Student: How does a nanobody grip a surface that mixes acidic side chains, leucines and tyrosines with the exposed backbone of a loop? The target is the chromosomal replication initiator DnaA C-terminal domain-containing protein from a Pseudonocardiales bacterium.

Target: MSNSSSPYAPRRRLRSSLRQIQELVADYYALGPGELLGRSRTRELSAARHLAIYLAHEITGASLRALGEAFQRDHTTVLYALRRVSADLGRDPCAVAALETLRRQLETAQQPSEENQLVQLHPMEGGS

Starting nanobody: QVQLVESGGGLVQAGGSLRLSCTASGRTSSILQMAWFRQAPGKERDRVSAIAIFADSSWYHDSVKGRFTISRDNAKNTVYLQMNSLKPEDTAVYYCAAKVRIVRSNSDDYDYWGQGTQVTVSS

Predicted structure:
């Protein structure tokens, strides 16, 4: 079975989509700047990276090579992440819930509205 | 629609400790992340720590890592900031913030903010 019928967006749009997914997942896990693509391997960071790679593959259909470039990992690490998350989804309801929440948030983040600029309703200054 | 109320601020000597609390009410099930920010007079507001509600994952600014601990009590819809080994440079108004949408900017993208609580660390 060939995937020839699904030309994903031009390379600029693919890189933009992969970056958006990385930023979504980093924000979902409350990561600091650059931590998702960094070298630290805490349990939480590894889980976040694996899930981000999985979501990126699912949403964009990007090749192992393209995912490796976007995530600064070799393709064997990318493949491990895909297999690991796939296994977790088959037995861990928390992994399923996280993925579903991320899918919803990705859809919401891509659909701006006239009211998404509500920051003026919540003053940034605290009491003095 | 979410309301945040901070408490626990005050005056403390350097080396001391304080615990800040932030209690959320309203549509709290929509909250994805809670964070503590601080702003000293004449300085920009900075994110100090954050906790992801679903992932139970925490982040700390380098200037507080090892001294501050963020935690939460889901039953009380409350997030805490335990501040140990306080220094005069930790003096600021501390704000609790909550996200119900995931966006790109750290400081401008939090949807709800508390009124702030003053922390003063004397030398």

Tutor: Charges need partners, greasy patches need cover, and backbone needs well-aimed hydrogen bonds. All structures and binding effects here are predicted, not measured. Numbering runs sequentially along each chain.

Student: Is Q to N at binder position 33, in CDR1, better, worse or a tie?

Tutor: Far better, by prediction, and it becomes the current lead. Both amides bond to target D27's backbone and touch A30. The shorter one may let the nanobody settle differently: the pose shifts, and binder R47 and F54 gain hydrogen bonds to target L31 and Y28.

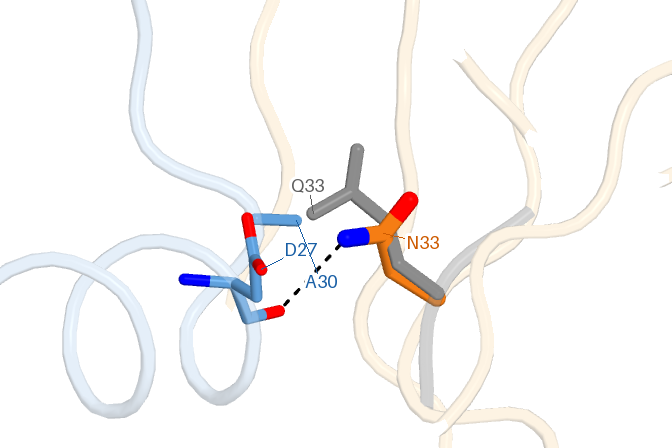
Q to N at position 33 beside target D27 and A30, with the old side chain gray, the new orange and the target blue. Here and below, any dashes link polar atoms that lie close in one sampled model; the description keeps to bonds found in a majority of the models.

Student: Good or bad for binding: I to L at position 51, in CDR2?

Tutor: Very bad, as modelled. Either residue only grazes target A30, but the pose moves and binder F54 loses its bond to target Y28. Perhaps isoleucine's branching supports the loop.

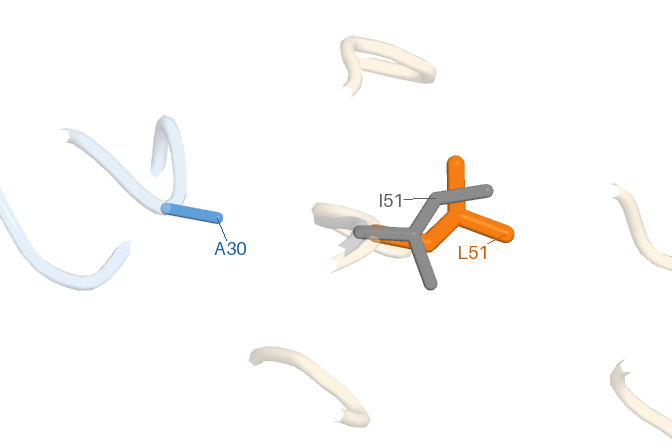
I to L at position 51, with target A30.

Student: Is A to Y at position 50 an improvement?

Tutor: No, a large predicted regression. Alanine lightly brushes target A30, while the tyrosine design has no reliable pose. The ring probably lacks room.

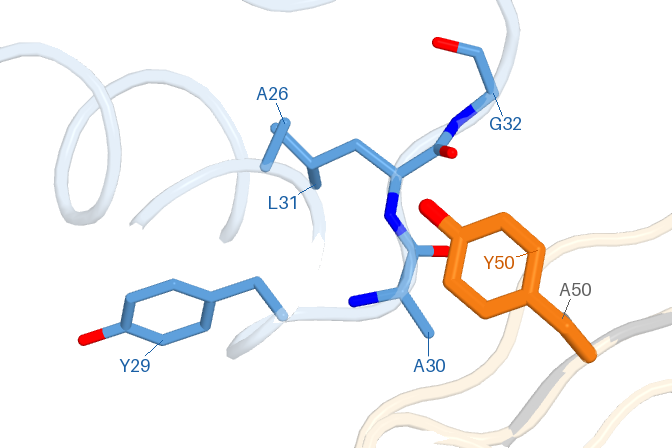
A to Y at position 50, overlaid on the earlier pose near target Y29, A30 and L31.

Student: With A to V at position 55 and I to L at position 102, would binding strengthen?

Tutor: Yes, it is expected to, and both mutations enter the current lead. V55 covers target Y28 as well as Y29. In CDR3, L102 keeps the contact with target L24 and adds Q20 and A109. Broader nonpolar contact may help, but neither mutation can be credited alone.

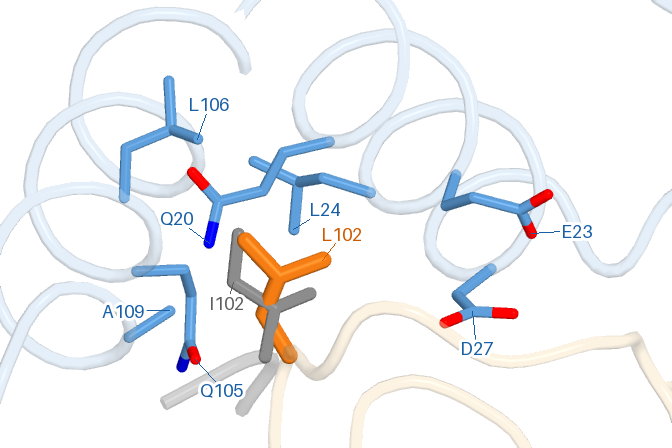
I to L at position 102, with target Q20, L24 and A109.

Student: Would I regret ordering A to P at position 50 with R to Y at position 101?

Tutor: Probably; predicted binding gets worse. Proline, like alanine, hardly meets target A30. Tyrosine lies against target L24, Q105, L106 and A109, where arginine had no stable contact. But binder K99 loses its salt bridge to target D27, and binder R47 its bond to L31. Either mutation could be responsible.

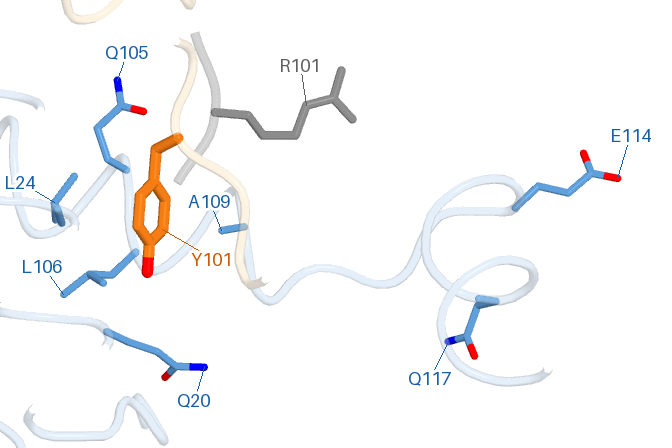
R to Y at position 101, with target L24, Q105, L106 and A109.

Student: After Y to P at position 112, does the binder attach better?

Tutor: No, about as before in the model, so the current lead stays. Neither residue holds the target steadily. Binder R101 gains a salt bridge to target D27 while binder D108 nears the like-charged target E23, and these may cancel.

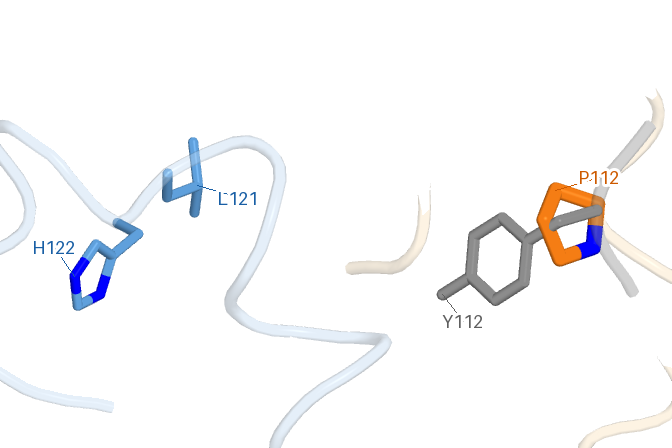
Y to P at position 112, with target L121 and H122.

Student: Better, worse or a tie: V to G at position 103?

Tutor: Predicted better, and it joins the current lead. Valine only skimmed target E23, whereas glycine's backbone bonds to target D27. Binder L102 also gains contact with target Y28 and a backbone bond to Q105. Glycine's flexibility plausibly lets CDR3 fit more closely.

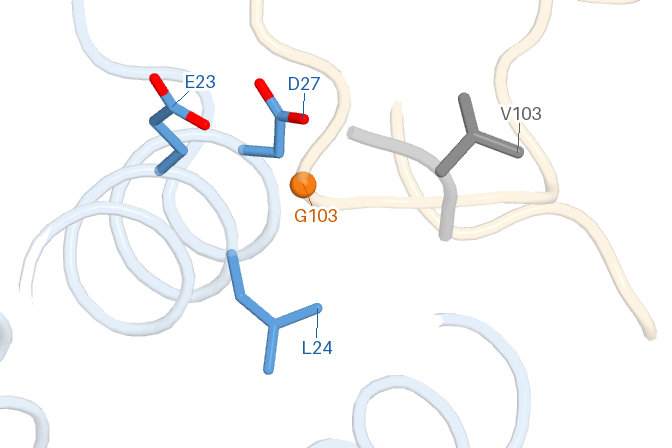
V to G at position 103, with target E23, L24 and D27.

Student: Is R to G at position 104 good or bad?

Tutor: Bad for computed binding. Arginine scarcely reaches target E23 and D27, and glycine only skims D27, so direct contacts explain little. Losing a positive charge near these acids may matter.

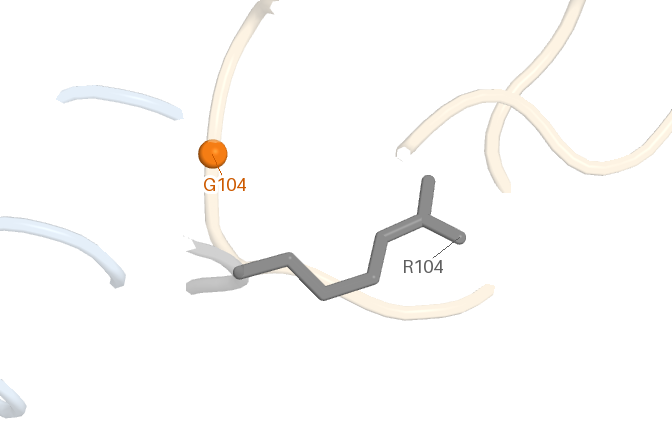
R to G at position 104, with no target residue near enough to draw.

Student: Does S to K at position 57 improve things?

Tutor: No, predicted binding falls sharply. Serine bonds to target Y29's backbone and rests against Y29 and E44. Lysine might seem suited to that glutamate, but no dependable pose emerges, suggesting it cannot fill serine's close-fitting role.

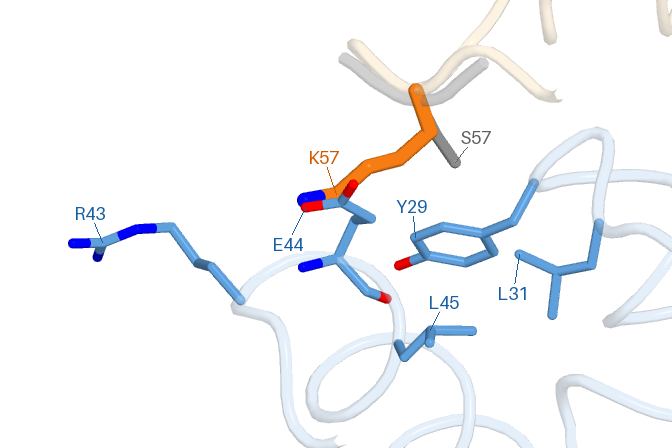
S to K at position 57, overlaid on the earlier pose near target Y29 and E44.

Student: Would L to G at binder position 102 strengthen binding?

Tutor: No, it is predicted to weaken. Leucine nestles against target L24, D27, Y28 and Q105, while glycine makes no lasting contact. Backbone bonds from binder V100 and G103 vanish too, so leucine seems to anchor the loop.

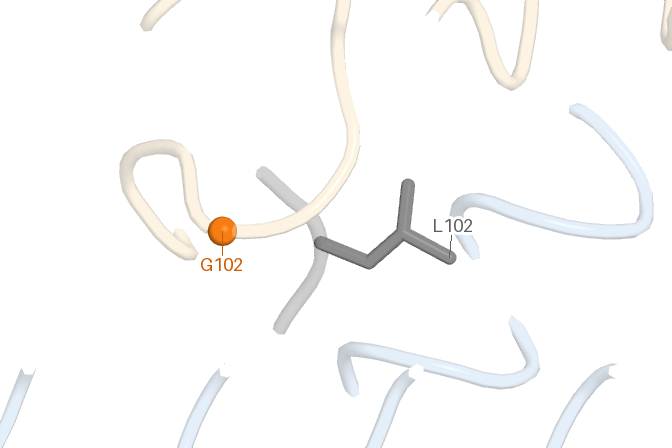
L to G at position 102, with no target residue near enough to draw.

Student: Would I regret A to I at position 52 with V to N at position 100?

Tutor: Probably; modelled binding is far worse. In the current lead, A52 sits against target Y29 and V100's backbone bonds to target Q105. This design has no trustworthy pose. Crowding at Y29 is possible, but so is a disturbed CDR3.

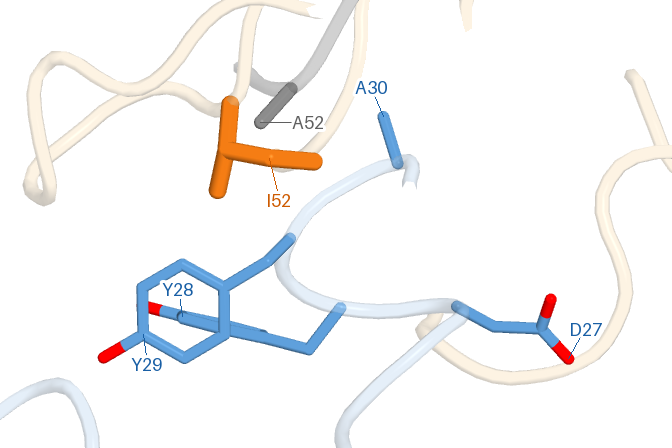
A to I at position 52, with target Y28, Y29 and A30.

Student: Does the binder attach better with S to A at position 57?

Tutor: No, much less well, by prediction. Alanine still touches target Y29 and E44 but lacks the hydroxyl that bonds to Y29's backbone. CDR3's bonds to target Q105 also disappear. Considering lysine too, small size and a hydroxyl both seem important.

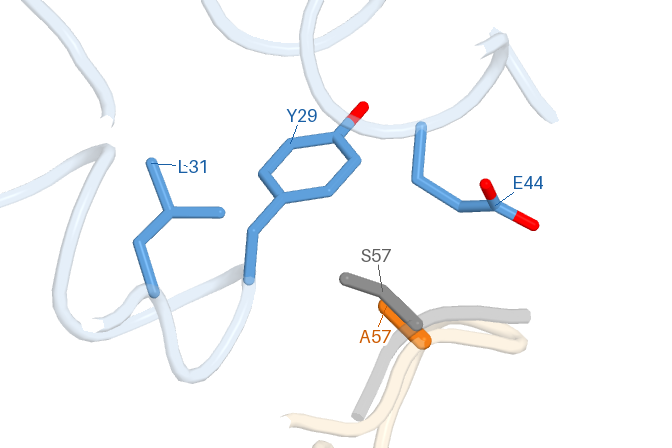
S to A at position 57, with target Y29, L31 and E44.

Student: How would you tag S to Y at binder position 105?

Tutor: Worse, as computed. Serine grazes target E23, and tyrosine adds only a glancing touch on D27. The pose shifts and binder L102 loses its hold on target Y28 and Q105, so the bulk may displace CDR3.

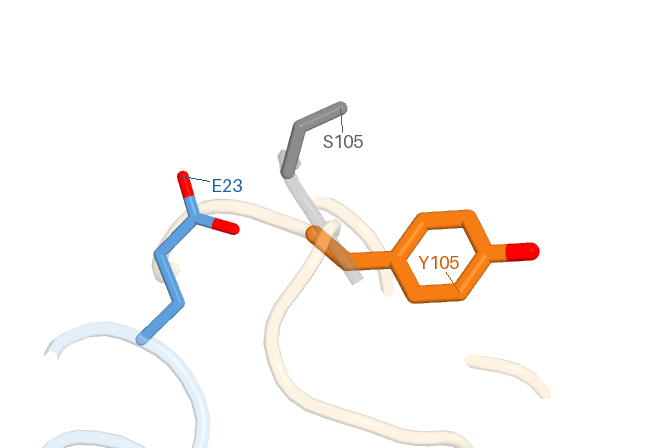
S to Y at position 105, with target E23.

Student: Good or bad: K to Y at position 99?

Tutor: Very bad, the predictions say. Tyrosine still touches target D27 but cannot form lysine's salt bridge, which is the likely cost. Binder L102 also loses contact with target D27 and Y28.

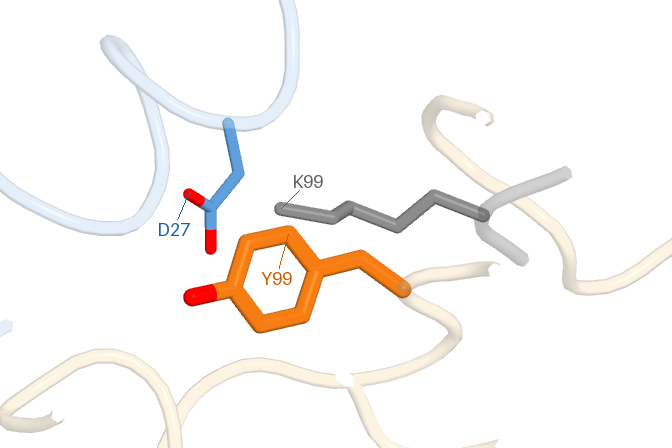
K to Y at position 99, with target D27.

Student: Is A to M at position 52 with L to N at position 102 an improvement?

Tutor: No, a large predicted regression, with no credible pose. Methionine may crowd target Y29, where alanine fits, and polar asparagine may be a poor substitute for leucine against target L24 and Y28. Their effects cannot be separated.

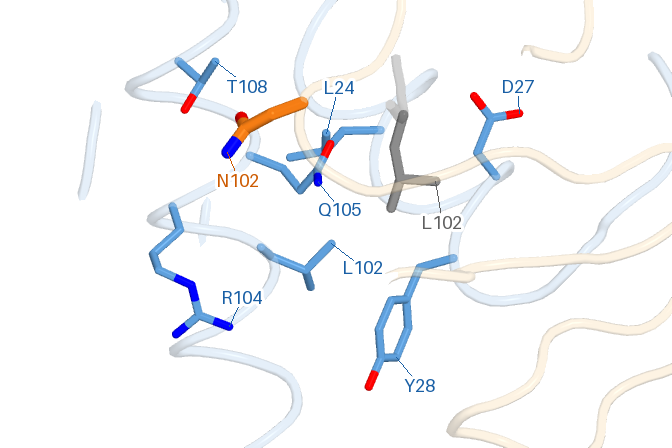
L to N at position 102, overlaid on the earlier pose near target L24, D27, Y28 and Q105.

Student: Which design comes out best?

Tutor: The current lead, carrying Q to N at position 33, A to V at 55, I to L at 102 and V to G at 103. Its predicted binding is far better than the start's, with a confidently modelled interface.

Final nanobody: QVQLVESGGGLVQAGGSLRLSCTASGRTSSILNMAWFRQAPGKERDRVSAIAIFVDSSWYHDSVKGRFTISRDNAKNTVYLQMNSLKPEDTAVYYCAAKVRLGRSNSDDYDYWGQGTQVTVSS

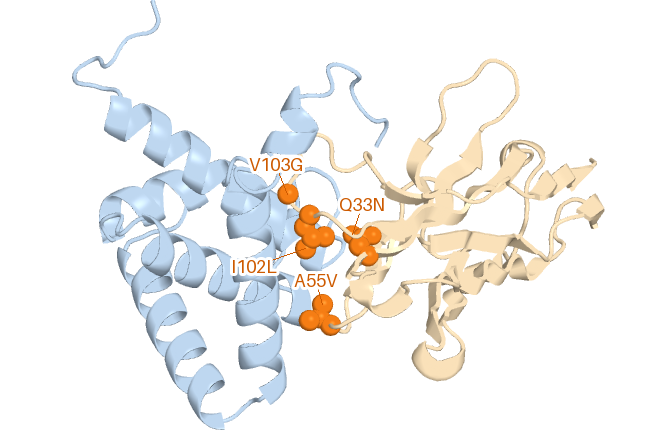
The final complex, with the target pale blue, the binder pale orange and the mutated side chains as orange spheres.

Student: So what does this target want?

Tutor: The predictions favor a binder centered on target D27, with a positive K99 for its carboxylate and hydrogen bonds from a short N33 amide and a flexible G103. Binder S57 supplies a small hydroxyl for target Y29's backbone, while binder R47 and W59 engage the loop around target L31. Nonpolar side chains suit the rest: binder L102 against target L24 and Y28, and V55 against the two tyrosines.

They also favor keeping binder I51 and R104, and avoiding bulk at positions 50 and 105. Position 52 is probably best left small, though larger residues appear there only in paired mutations. Above all, avoid giving up the salt bridge at 99 or the hydroxyl at 57.